The target is V-type ATP synthase subunit F from Candidatus Thermoplasmatota.

Target sequence: MREMKVVAYGSRSFLSLMSSLGVEVLIEEGSTSALEDALKGDVGIVLVEEGLEGDVKVKRRRGEIYPIVLRIPRPGVVDEGEVKRYYTLMVRRMLGYAMRL

Starting antibody Fv, numbered sequentially along each chain: VH: QVQLVQSGSELKKPGASVRISCKASGYNFKRYFLNWVRQAPGQGLEWMGWIMPLNDIPTYAQAFTGRFVFSLDTSVNTAYLQINSLEAGDTAVYYCARDLTPYSYQMGYWGQGTLVTVSS VL: QSALTQPPSASGSPGQSVTISCTGTSSYMGDPELLSWYQQHPGSAPKLIIYEASKRPSGVPDRFSGSKSGNTASLTVSGLQAEDEADYYCSSSDDYGIGVFGGGTKLTVL

Co-folded model of the target and the binder:
Amino acid sequence: MREMKVVAYGSRSFLSLMSSLGVEVLIEEGSTSALEDALKGDVGIVLVEEGLEGDVKVKRRRGEIYPIVLRIPRPGVVDEGEVKRYYTLMVRRMLGYAMRL
Amino acid sequence: QVQLVQSGSELKKPGASVRISCKASGYNFKRYFLNWVRQAPGQGLEWMGWIMPLNDIPTYAQAFTGRFVFSLDTSVNTAYLQINSLEAGDTAVYYCARDLTPYSYQMGYWGQGTLVTVSS
Amino acid sequence: QSALTQPPSASGSPGQSVTISCTGTSSYMGDPELLSWYQQHPGSAPKLIIYEASKRPSGVPDRFSGSKSGNTASLTVSGLQAEDEADYYCSSSDDYGIGVFGGGTKLTVL
């Protein structure tokens, strides 16, 4: 069984919520060298906030399925108290998917 | 107004393939999980899996890995279910269903269903 | 064999209350936020009538109510009417995002 890390990439507010969900590797948007450095480890999943400026490029060797890049849609119009609930449920479903690969 | 409109009924022979479409309107197609649900004649509902359009990533229930393929065309807000190597046991009504909210497993909006009949 | 167990049938007379149970393992029943109920009339698509264990979508009469205690969810239909005759399904997902339906309960209005 291979143990792989989860990396989150996005705005400070997105990362704060990912941290509260137990994501340990948090890369602020625009820090592409930090993202590249983080990806040198054994990374299974990259959670990317939707709507960031610029493309997020995650390199994979040919034939490999990891890391899985999962774009997380912004919640849209919800009360601030519901934002954590939104991300908690969304990320849980997507991590469940990635863990089954 | 959220709508999911599915393609019409199909009559197929064993070994053939079928592709069912589910055209979505009235909401942001990329932001909601879309489920596929099967109901064989006289039987209950069976969750087949879901696809998240933003990521184009399908998830299948165990029984539906292999011959069943979820796909999308986001340019026309349409999801597809393809069933390959059809068997008589695939005879059923197939539904697409959108979750009520972007983040919960609670199928709030349903297509009208597509009957697939597999007969020799 | 579904991971969620429902009685295959239930019945009541007009005006009475009927309760339909749905029992599963803690992995499916532990988070009420993922627990829902669907009504299906013959020839029609299912309709969501209870979400998050106890909430009603807009347009669902308040005589439909849901609750959960331990590993058992309950759908109660009070003030039973002829149009409530239908199949009813509970549904939930596990910790890994895999959904499931109960086997269904045929509700007959006598």
């Amino acid at each position: 069984m291979r143990e792989m890390k989860v990396v989150a990439y996005g705005s400070r507010s997105f990362l704060s919520l990912m941290s509260s969900l137990g994501v340990e590797v948090l890369i602020e948007e625009g820090s592409t060298s930090a993202l590249e450095d983080a990806l040198k480890g054994d990374v299974g999943i990259v959670l990317v906030e939707e709507g960031l400026e610029g493309d997020v490029k995650v390199k994979r060797r040919r034939g490999e399925i990891y890391p899985i890049v999962l774009r997380i849609p912004r919640p849209g119009v919800v009360d601030e108290g519901e934002v954590k609930r939104y991300y908690t449920l969304m990320v849980r479903r997507m991590l469940g998917y990635a863990m089954r690969l | 107004q959220v709508q999911l409109v599915q393609s019409g009924s199909e009559l197929k022979k064993p070994g053939a393939s079928v592709r069912i479409s589910c055209k979505a309107s009235g909401y942001n197609f990329k932001r909601y999980f879309l489920n596929w649900v099967r109901q064989a004649p006289g039987q209950g509902l069976e969750w087949m899996g879901w696809i998240m359009p933003l990521n184009d990533i399908p998830t299948y229930a165990q029984a539906f890995t292999g011959r069943f393929v979820f796909s999308l065309d986001t340019s026309v807000n349409t999801a597809y279910l393809q069933i390959n190597s059809l068997e008589a046991g695939d005879t059923a009504v197939y539904y697409c269903a959108r979750d009520l909210t972007p983040y919960s497993y609670q199928m709030g909006y349903w297509g009208q269903g597509t009957l697939v009949t597999v007969s020799s | 064999q579904s991971a969620l167990t429902q009685p295959p049938s239930a019945s009541g007379s007009p005006g009475q209350s009927v309760t339909i149970s749905c029992t599963g393992t803690s992995s499916y029943m532990g988070d009420p936020e993922l627990l829902s109920w669907y009504q299906q009339h013959p020839g029609s698509a299912p309709k969501l009538i209870i979400y998050e264990a106890s909430k009603r979508p807009s347009g669902v009469p308040d005589r439909f109510s849901g609750s959960k205690s331990g590993n058992t969810a309950s759908l109660t239909v009070s003030g039973l009417q002829a149009e409530d005759e239908a199949d009813y399904y509970c549904s939930s997902s596990d910790d890994y995002g895999i959904g499931v339906f109960g086997g269904g309960t045929k509700l007959t209005v006598l």

All structures and outcomes described here are computational predictions, not experimental measurements.

The first variant combines VH Phe33Tyr with VL Gly97Glu. In CDR-H1, Phe33 rests against target Met90 and Arg93, while Gly97 in CDR-L3 has no persistent contact. The variant ranks worse than the starting sequence and yields no reliable pose. A hydroxyl may be unwelcome beside the methionine, or the loop may need its glycine.

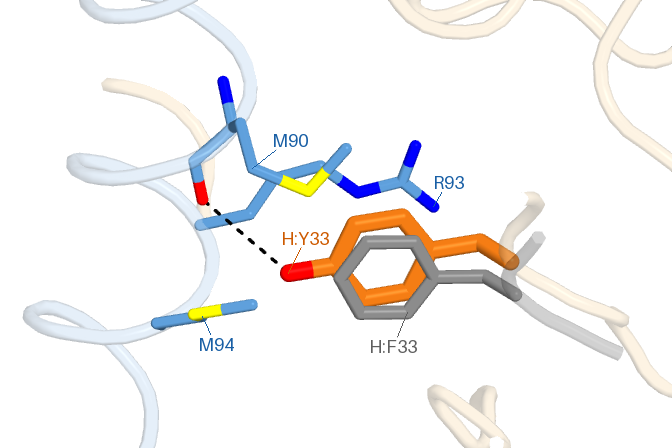
VH Phe33Tyr near target Met90, Arg93 and Met94, with the old side chain gray, the new one orange and target residues blue. Only one of the repeated predictions is pictured each time, with dashes for its possible hydrogen bonds; the text counts only contacts that most of the models share.

VH Arg31Val, VH Asp99Val and VL Ile98Tyr alter, respectively, a hydrogen bond donor to the target Arg74 backbone, a salt bridge partner of target Arg93 and a nonpolar contact with target Arg100. Together they are predicted to be damaging. The complex cannot be modelled confidently, but valine can replace neither polar interaction, which may explain the loss.

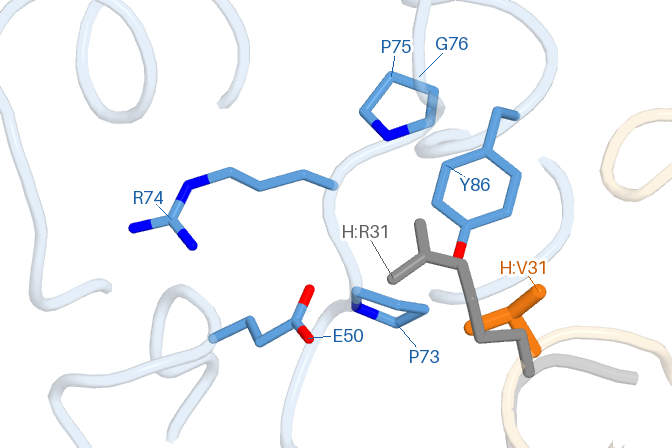
VH Arg31Val beside target Pro73, Arg74 and Pro75.

VH Tyr103Phe and Tyr105Arg both lie in CDR-H3. Tyr103 hydrogen bonds to target Arg85 and packs against Arg85, Tyr86 and Leu89, whereas Tyr105 only grazes target Arg93. The calculation disfavors the pair and leaves its placement uncertain. Possible causes are the missing hydroxyl and the positive charge brought toward an arginine-rich helix.

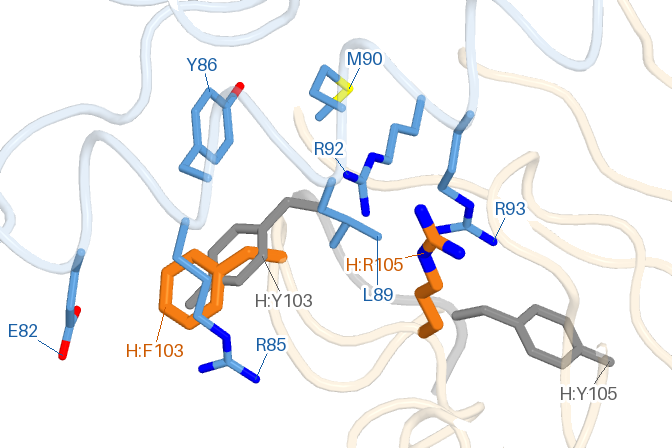
VH Tyr103Phe and Tyr105Arg with target Arg85, Tyr86, Leu89 and Arg93.

VH Phe33Ile, tested alone, removes the ring that lies against target Met90 and Arg93. This variant is predicted to bind more weakly, with no dependable pose. Hydrophobicity alone appears insufficient here, perhaps because a branched side chain cannot reproduce the flat surface of phenylalanine.

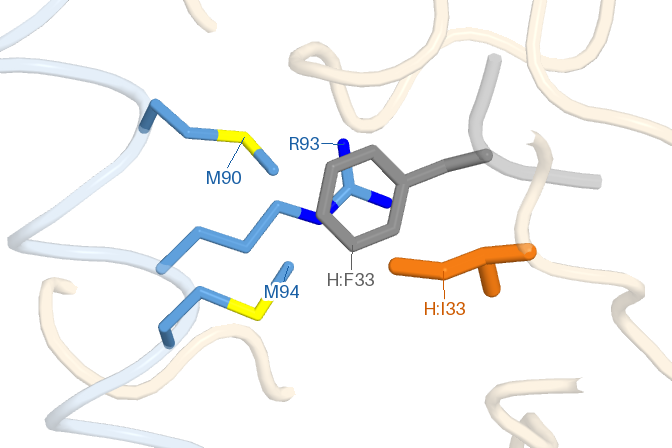
VH Phe33Ile facing target Met90, Arg93 and Met94.

VH Phe33Tyr is next paired with VH Tyr103Thr, changing the rings that meet target Met90 and Arg93 and target Arg85, Tyr86 and Leu89, respectively. The result is a predicted loss, without a credible binding geometry. Threonine is probably too short to cover the same stretch of helix, although either mutation could be responsible.

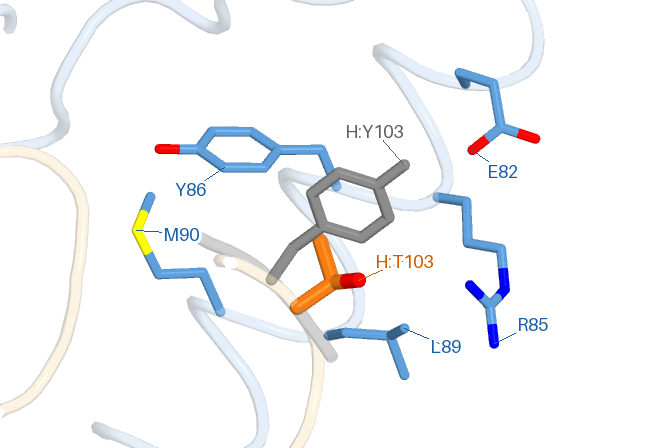
VH Tyr103Thr with target Glu82, Arg85, Tyr86 and Leu89.

VH Arg31Gly deletes the side chain of the CDR-H1 residue that hydrogen bonds to the target Arg74 backbone. It ranks worse than the parent sequence, and its pose is unresolved. The position may need a side chain able to donate that bond, and glycine could also loosen the loop.

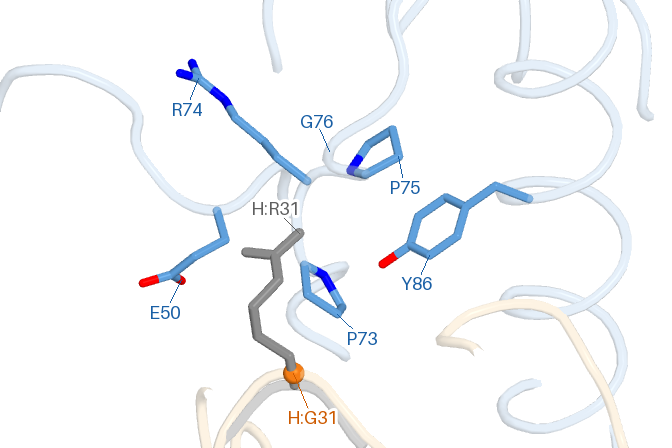
VH Arg31Gly near target Pro73, Arg74 and Pro75.

VH Met52Val shortens a CDR-H2 residue touching target Pro73, and VL Glu52Tyr replaces a CDR-L2 residue that forms a salt bridge with target Arg85. The combination is predicted to be damaging. No trustworthy model emerges, though reduced nonpolar reach and the loss of a charge pair are both plausible causes.

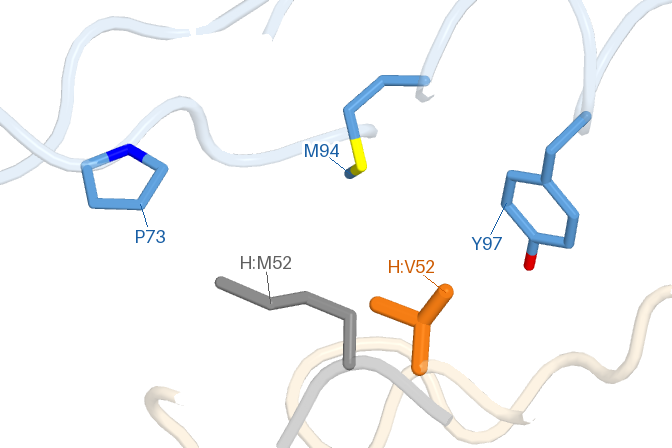
VH Met52Val with target Pro73, Met94 and Tyr97.

The next variant carries VH Arg31Asn, VH Leu54Tyr and VL Asp95Leu. Arg31 bonds to the target Arg74 backbone, Leu54 in CDR-H2 contacts target Glu50, Arg71 and Pro73, and Asp95 in CDR-L3 brushes target Arg92. A large predicted gain follows, and this becomes the parent sequence.

VH Asn31 preserves the hydrogen bond. VH Tyr54 retains the leucine's packing and adds hydrogen bonds to target Glu53 and, through its own backbone, to target Arg71. VL Leu95 packs against target Arg92, presumably along the aliphatic part of the side chain. Elsewhere, VH Met52 shifts from target Pro73 to Met90, VH Pro102 and Tyr103 reach target Val78, and Tyr103 loses its bond to target Arg85. Better packing and added hydrogen bonds could both contribute, but no mutation can be credited individually.

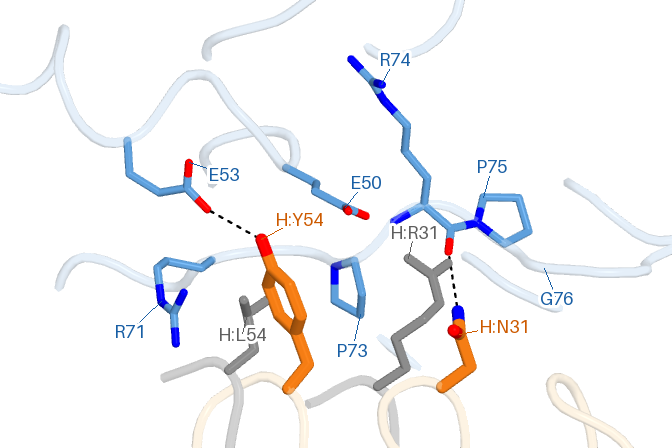
VH Leu54Tyr and Arg31Asn with target Glu50, Glu53, Arg71, Pro73 and Arg74.

VH Tyr54Arg, VL Leu34Phe and VL Leu95Arg are introduced together. Tyr54 engages target Glu50, Glu53, Arg71 and Pro73, Leu34 in CDR-L1 has no lasting contact, and Leu95 lies against target Arg92. The variant ranks far worse and cannot be placed with confidence. Each new arginine would sit beside a target arginine, making repulsion a reasonable explanation.

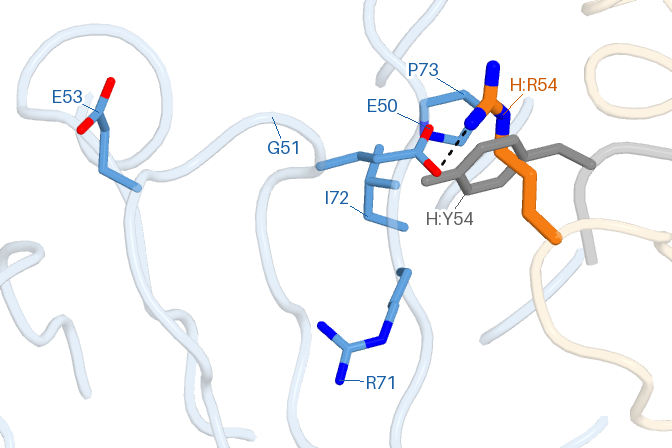
VH Tyr54Arg near target Glu50, Glu53, Arg71 and Pro73.

VH Phe33Asp replaces the ring now contacting target Met90, Arg93 and Met94, while VL Asp31Phe changes a CDR-L1 residue that only skims target Arg92. The pair is strongly disfavored by the calculation, and no reliable pose results. Burying a carboxylate against methionines is likely to be costly, even with an arginine nearby.

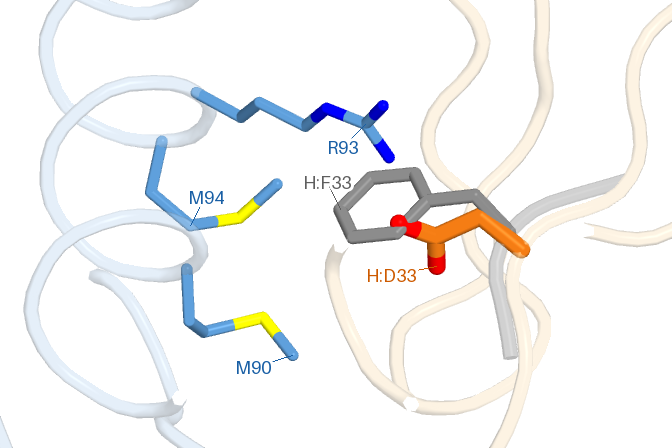
VH Phe33Asp, superimposed on the parent pose, with target Met90, Arg93 and Met94.

VH Met52Phe alone changes the side chain lying against target Met90 and Met94. The variant is predicted to bind more tightly and becomes the parent sequence. Phe52 keeps both methionine contacts and also reaches target Pro73. Its broader ring seems to span the nonpolar surface between the target's helix and loop.

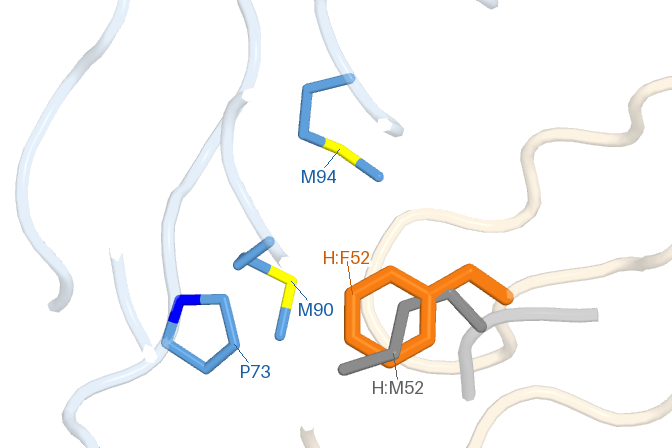
VH Met52Phe among target Pro73, Met90 and Met94.

VH Ile57Pro alters a CDR-H2 contact with target Met94 and Tyr97, and VH Asp99Glu lengthens the CDR-H3 partner of target Arg93. They produce a large predicted loss, with an uncertain pose. Proline may distort its loop, and the longer acid may fit less well despite keeping the charge.

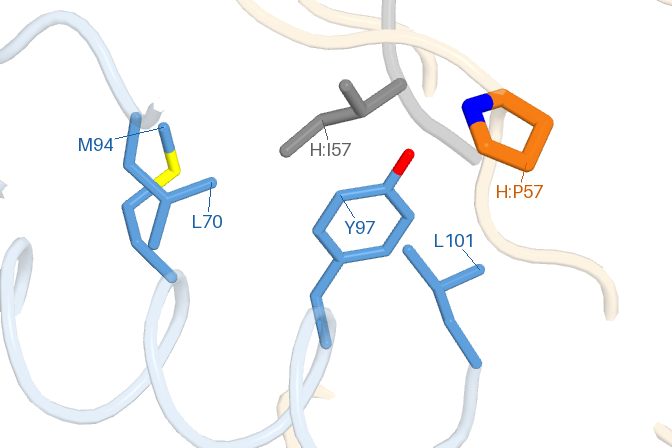
VH Ile57Pro with target Leu70, Met94 and Tyr97.

VH Pro58Ser and VL Leu34Phe change residues in marginal contact with target Tyr97 and Leu89, respectively. The combination is predicted to be advantageous and is carried forward as the parent sequence. VH Ser58 remains peripheral, but VL Phe34 packs against target Leu89, and VH Tyr105 gains a hydrogen bond to that residue's backbone. Fuller coverage of the leucine is a plausible reason, although serine may also relax CDR-H2. The earlier loss involving Leu34Phe may therefore reflect the accompanying arginines.

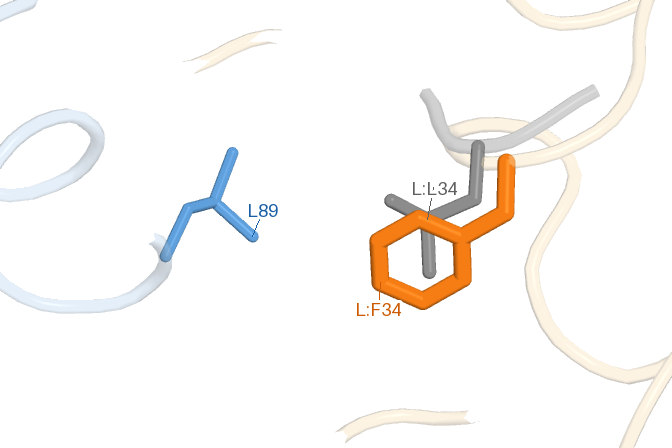
VL Leu34Phe beside target Leu89.

VL Leu95Tyr places a ring where leucine meets target Arg92. It is predicted to be tolerated, ranking about level with the parent sequence, which is retained. Tyr95 makes the same contact, and VH Tyr103 picks up packing against target Glu82. Either side chain appears to offer the arginine enough nonpolar surface.

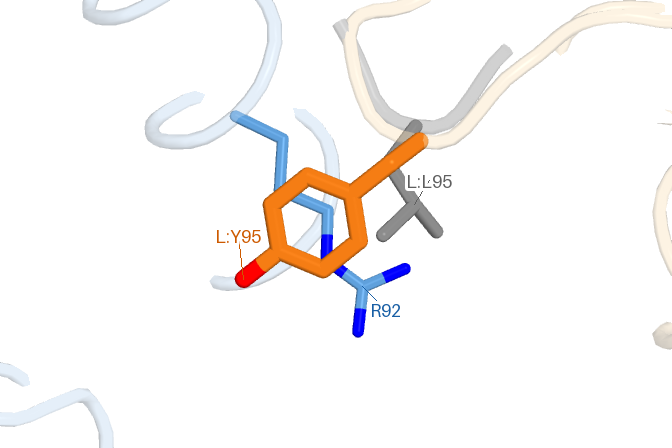
VL Leu95Tyr against target Arg92.

VH Trp50Tyr, VH Tyr103Val and VL Tyr96Asp all change aromatic residues facing the helix. Trp50 in CDR-H2 contacts target Arg93. Tyr103 now hydrogen bonds to target Glu82 and covers Arg85, Tyr86 and Leu89, while Tyr96 in CDR-L3 lies over target Arg92, Gly96 and Met99. The variant is predicted to bind far more weakly.

VH Tyr50 still meets target Arg93. VH Val103 touches target Tyr86, Leu89 and Met90 but misses Glu82 and Arg85, and VL Asp96 trades its packing for a hydrogen bond from its backbone to target Arg100. VH Tyr105 also disengages from target Leu89, and VH Asn55 stops packing against target Arg71. Reduced aromatic coverage of the helix probably underlies the loss.

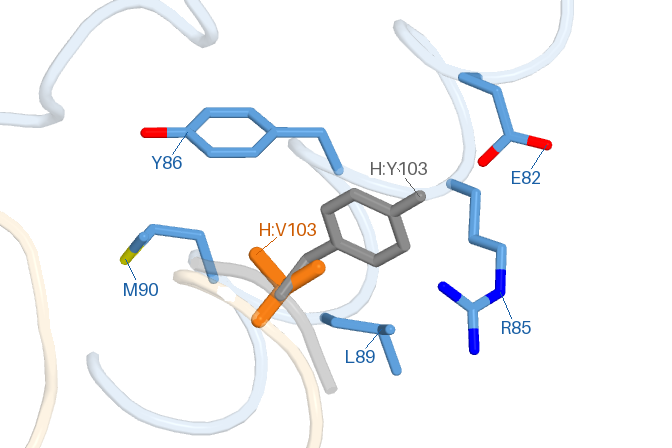
VH Tyr103Val with target Glu82, Arg85, Tyr86, Leu89 and Met90.

VH Ile57Leu, Ser58Thr and Ser104Thr are each conservative. Ile57 contacts target Leu70 and Tyr97, Ser58 grazes target Tyr97, and the backbone of Ser104 in CDR-H3 hydrogen bonds to target Arg93. The variant ranks worse. VH Leu57 adds target Met94 and VH Thr58 stays peripheral, but VH Thr104 lacks the hydrogen bond. Packing is also lost between VH Tyr103 and target Leu89, VL Glu33 and target Arg85, and VH Asn55 and target Arg71. The added methyl at position 104 may displace CDR-H3, though its effect is not isolated.

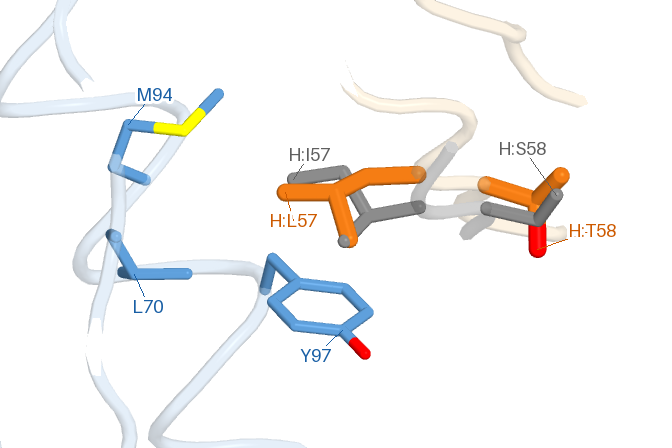
VH Ile57Leu and Ser58Thr near target Leu70, Met94 and Tyr97.

VH Tyr54Leu restores the starting residue at a position contacting target Arg71 and Pro73, and VH Asp99Glu again extends the acid paired with target Arg93. The calculation disfavors this variant. Leu54 keeps the packing and backbone hydrogen bond and adds target Ile72, while Glu99 maintains the salt bridge. New contacts appear, including a bond from VH Thr59 to target Arg100, but VH Phe33 leaves target Met90 and VH Tyr103 loses target Glu82 and Arg85. The direct contacts do not explain the loss, which may arise from a shifted fit along the helix.

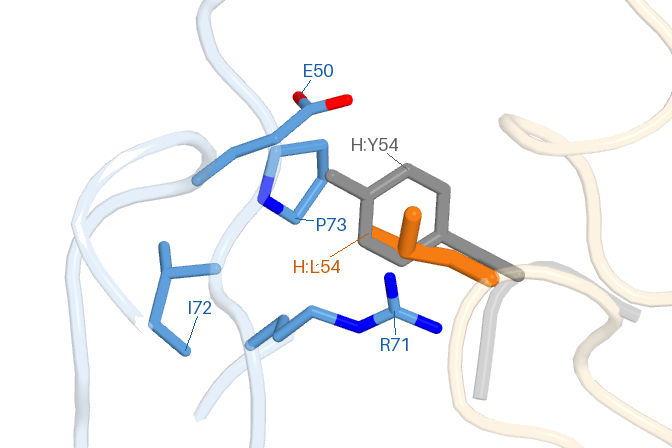
VH Tyr54Leu with target Glu50, Arg71, Ile72 and Pro73.

VL Tyr96Trp enlarges the ring lying over target Arg92, Gly96 and Met99. The predicted effect is neutral, and the parent sequence is kept. Trp96 covers target Gly96 and Met99 but no longer Arg92. The flat surface left by the glycine seems to accept either ring.

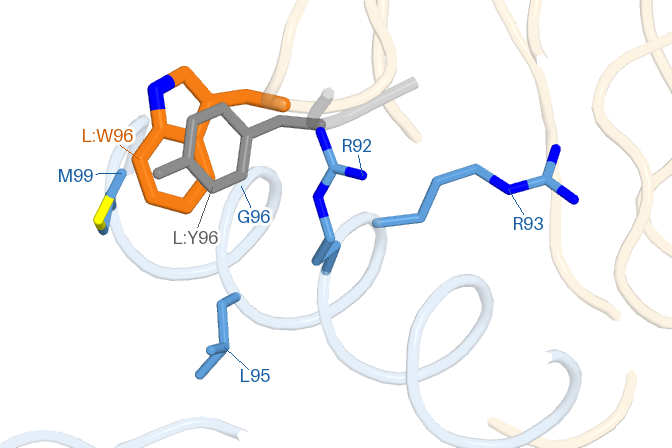
VL Tyr96Trp near target Arg92, Gly96 and Met99.

The best design carries VH Arg31Asn, Met52Phe, Leu54Tyr and Pro58Ser with VL Leu34Phe and Asp95Leu. It ranks far better than the starting sequence and has a confidently modelled interface.

Final sequence: VH: QVQLVQSGSELKKPGASVRISCKASGYNFKNYFLNWVRQAPGQGLEWMGWIFPYNDISTYAQAFTGRFVFSLDTSVNTAYLQINSLEAGDTAVYYCARDLTPYSYQMGYWGQGTLVTVSS VL: QSALTQPPSASGSPGQSVTISCTGTSSYMGDPEFLSWYQQHPGSAPKLIIYEASKRPSGVPDRFSGSKSGNTASLTVSGLQAEDEADYYCSSSDLYGIGVFGGGTKLTVL

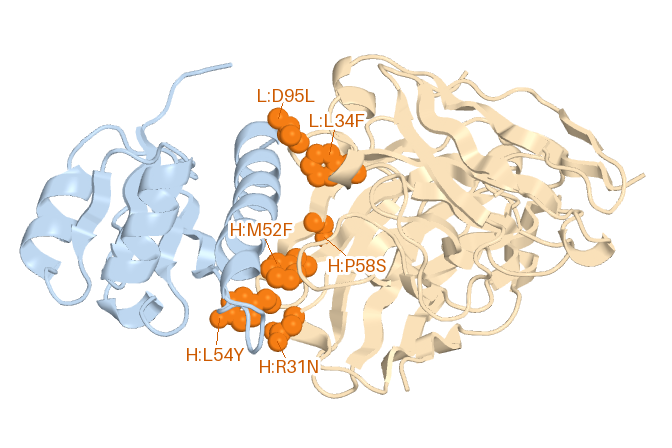
The final complex, with the target pale blue, the binder pale orange and side chains that differ from the start as orange spheres.

Against this target, the predictions favor aromatic coverage of the helix from Glu82 to Arg100. VH Phe33 and Phe52 serve the patch around target Met90 and Met94, with Phe52 extending to Pro73. VH Tyr103, VH Tyr105 and VL Phe34 surround target Leu89, and VH Trp50 lies against target Arg93. VL position 96 accepts tyrosine or tryptophan over target Gly96 and Met99, and VL position 95 accepts leucine or tyrosine against target Arg92.

The favored design pairs VH Asp99 with target Arg93, and VL Glu33 and Glu52 with target Arg85. VH Tyr54 and Asn55 hydrogen bond to the target strand at Arg71, beside the nonpolar contact of VH Ile57 with target Leu70 and Tyr97. At VH position 31, asparagine is part of a predicted gain, whereas glycine is disfavored.

The calculations argue against replacing VH Phe33 or Tyr103, shrinking the helix-facing rings, altering VH Asp99, placing proline at VH position 57 or adding positive charge near the target's arginines. Most of these cautions rest on combined mutations, and only the effects of VH Phe33Ile, Arg31Gly and Met52Phe and of VL Leu95Tyr and Tyr96Trp are calculated in isolation.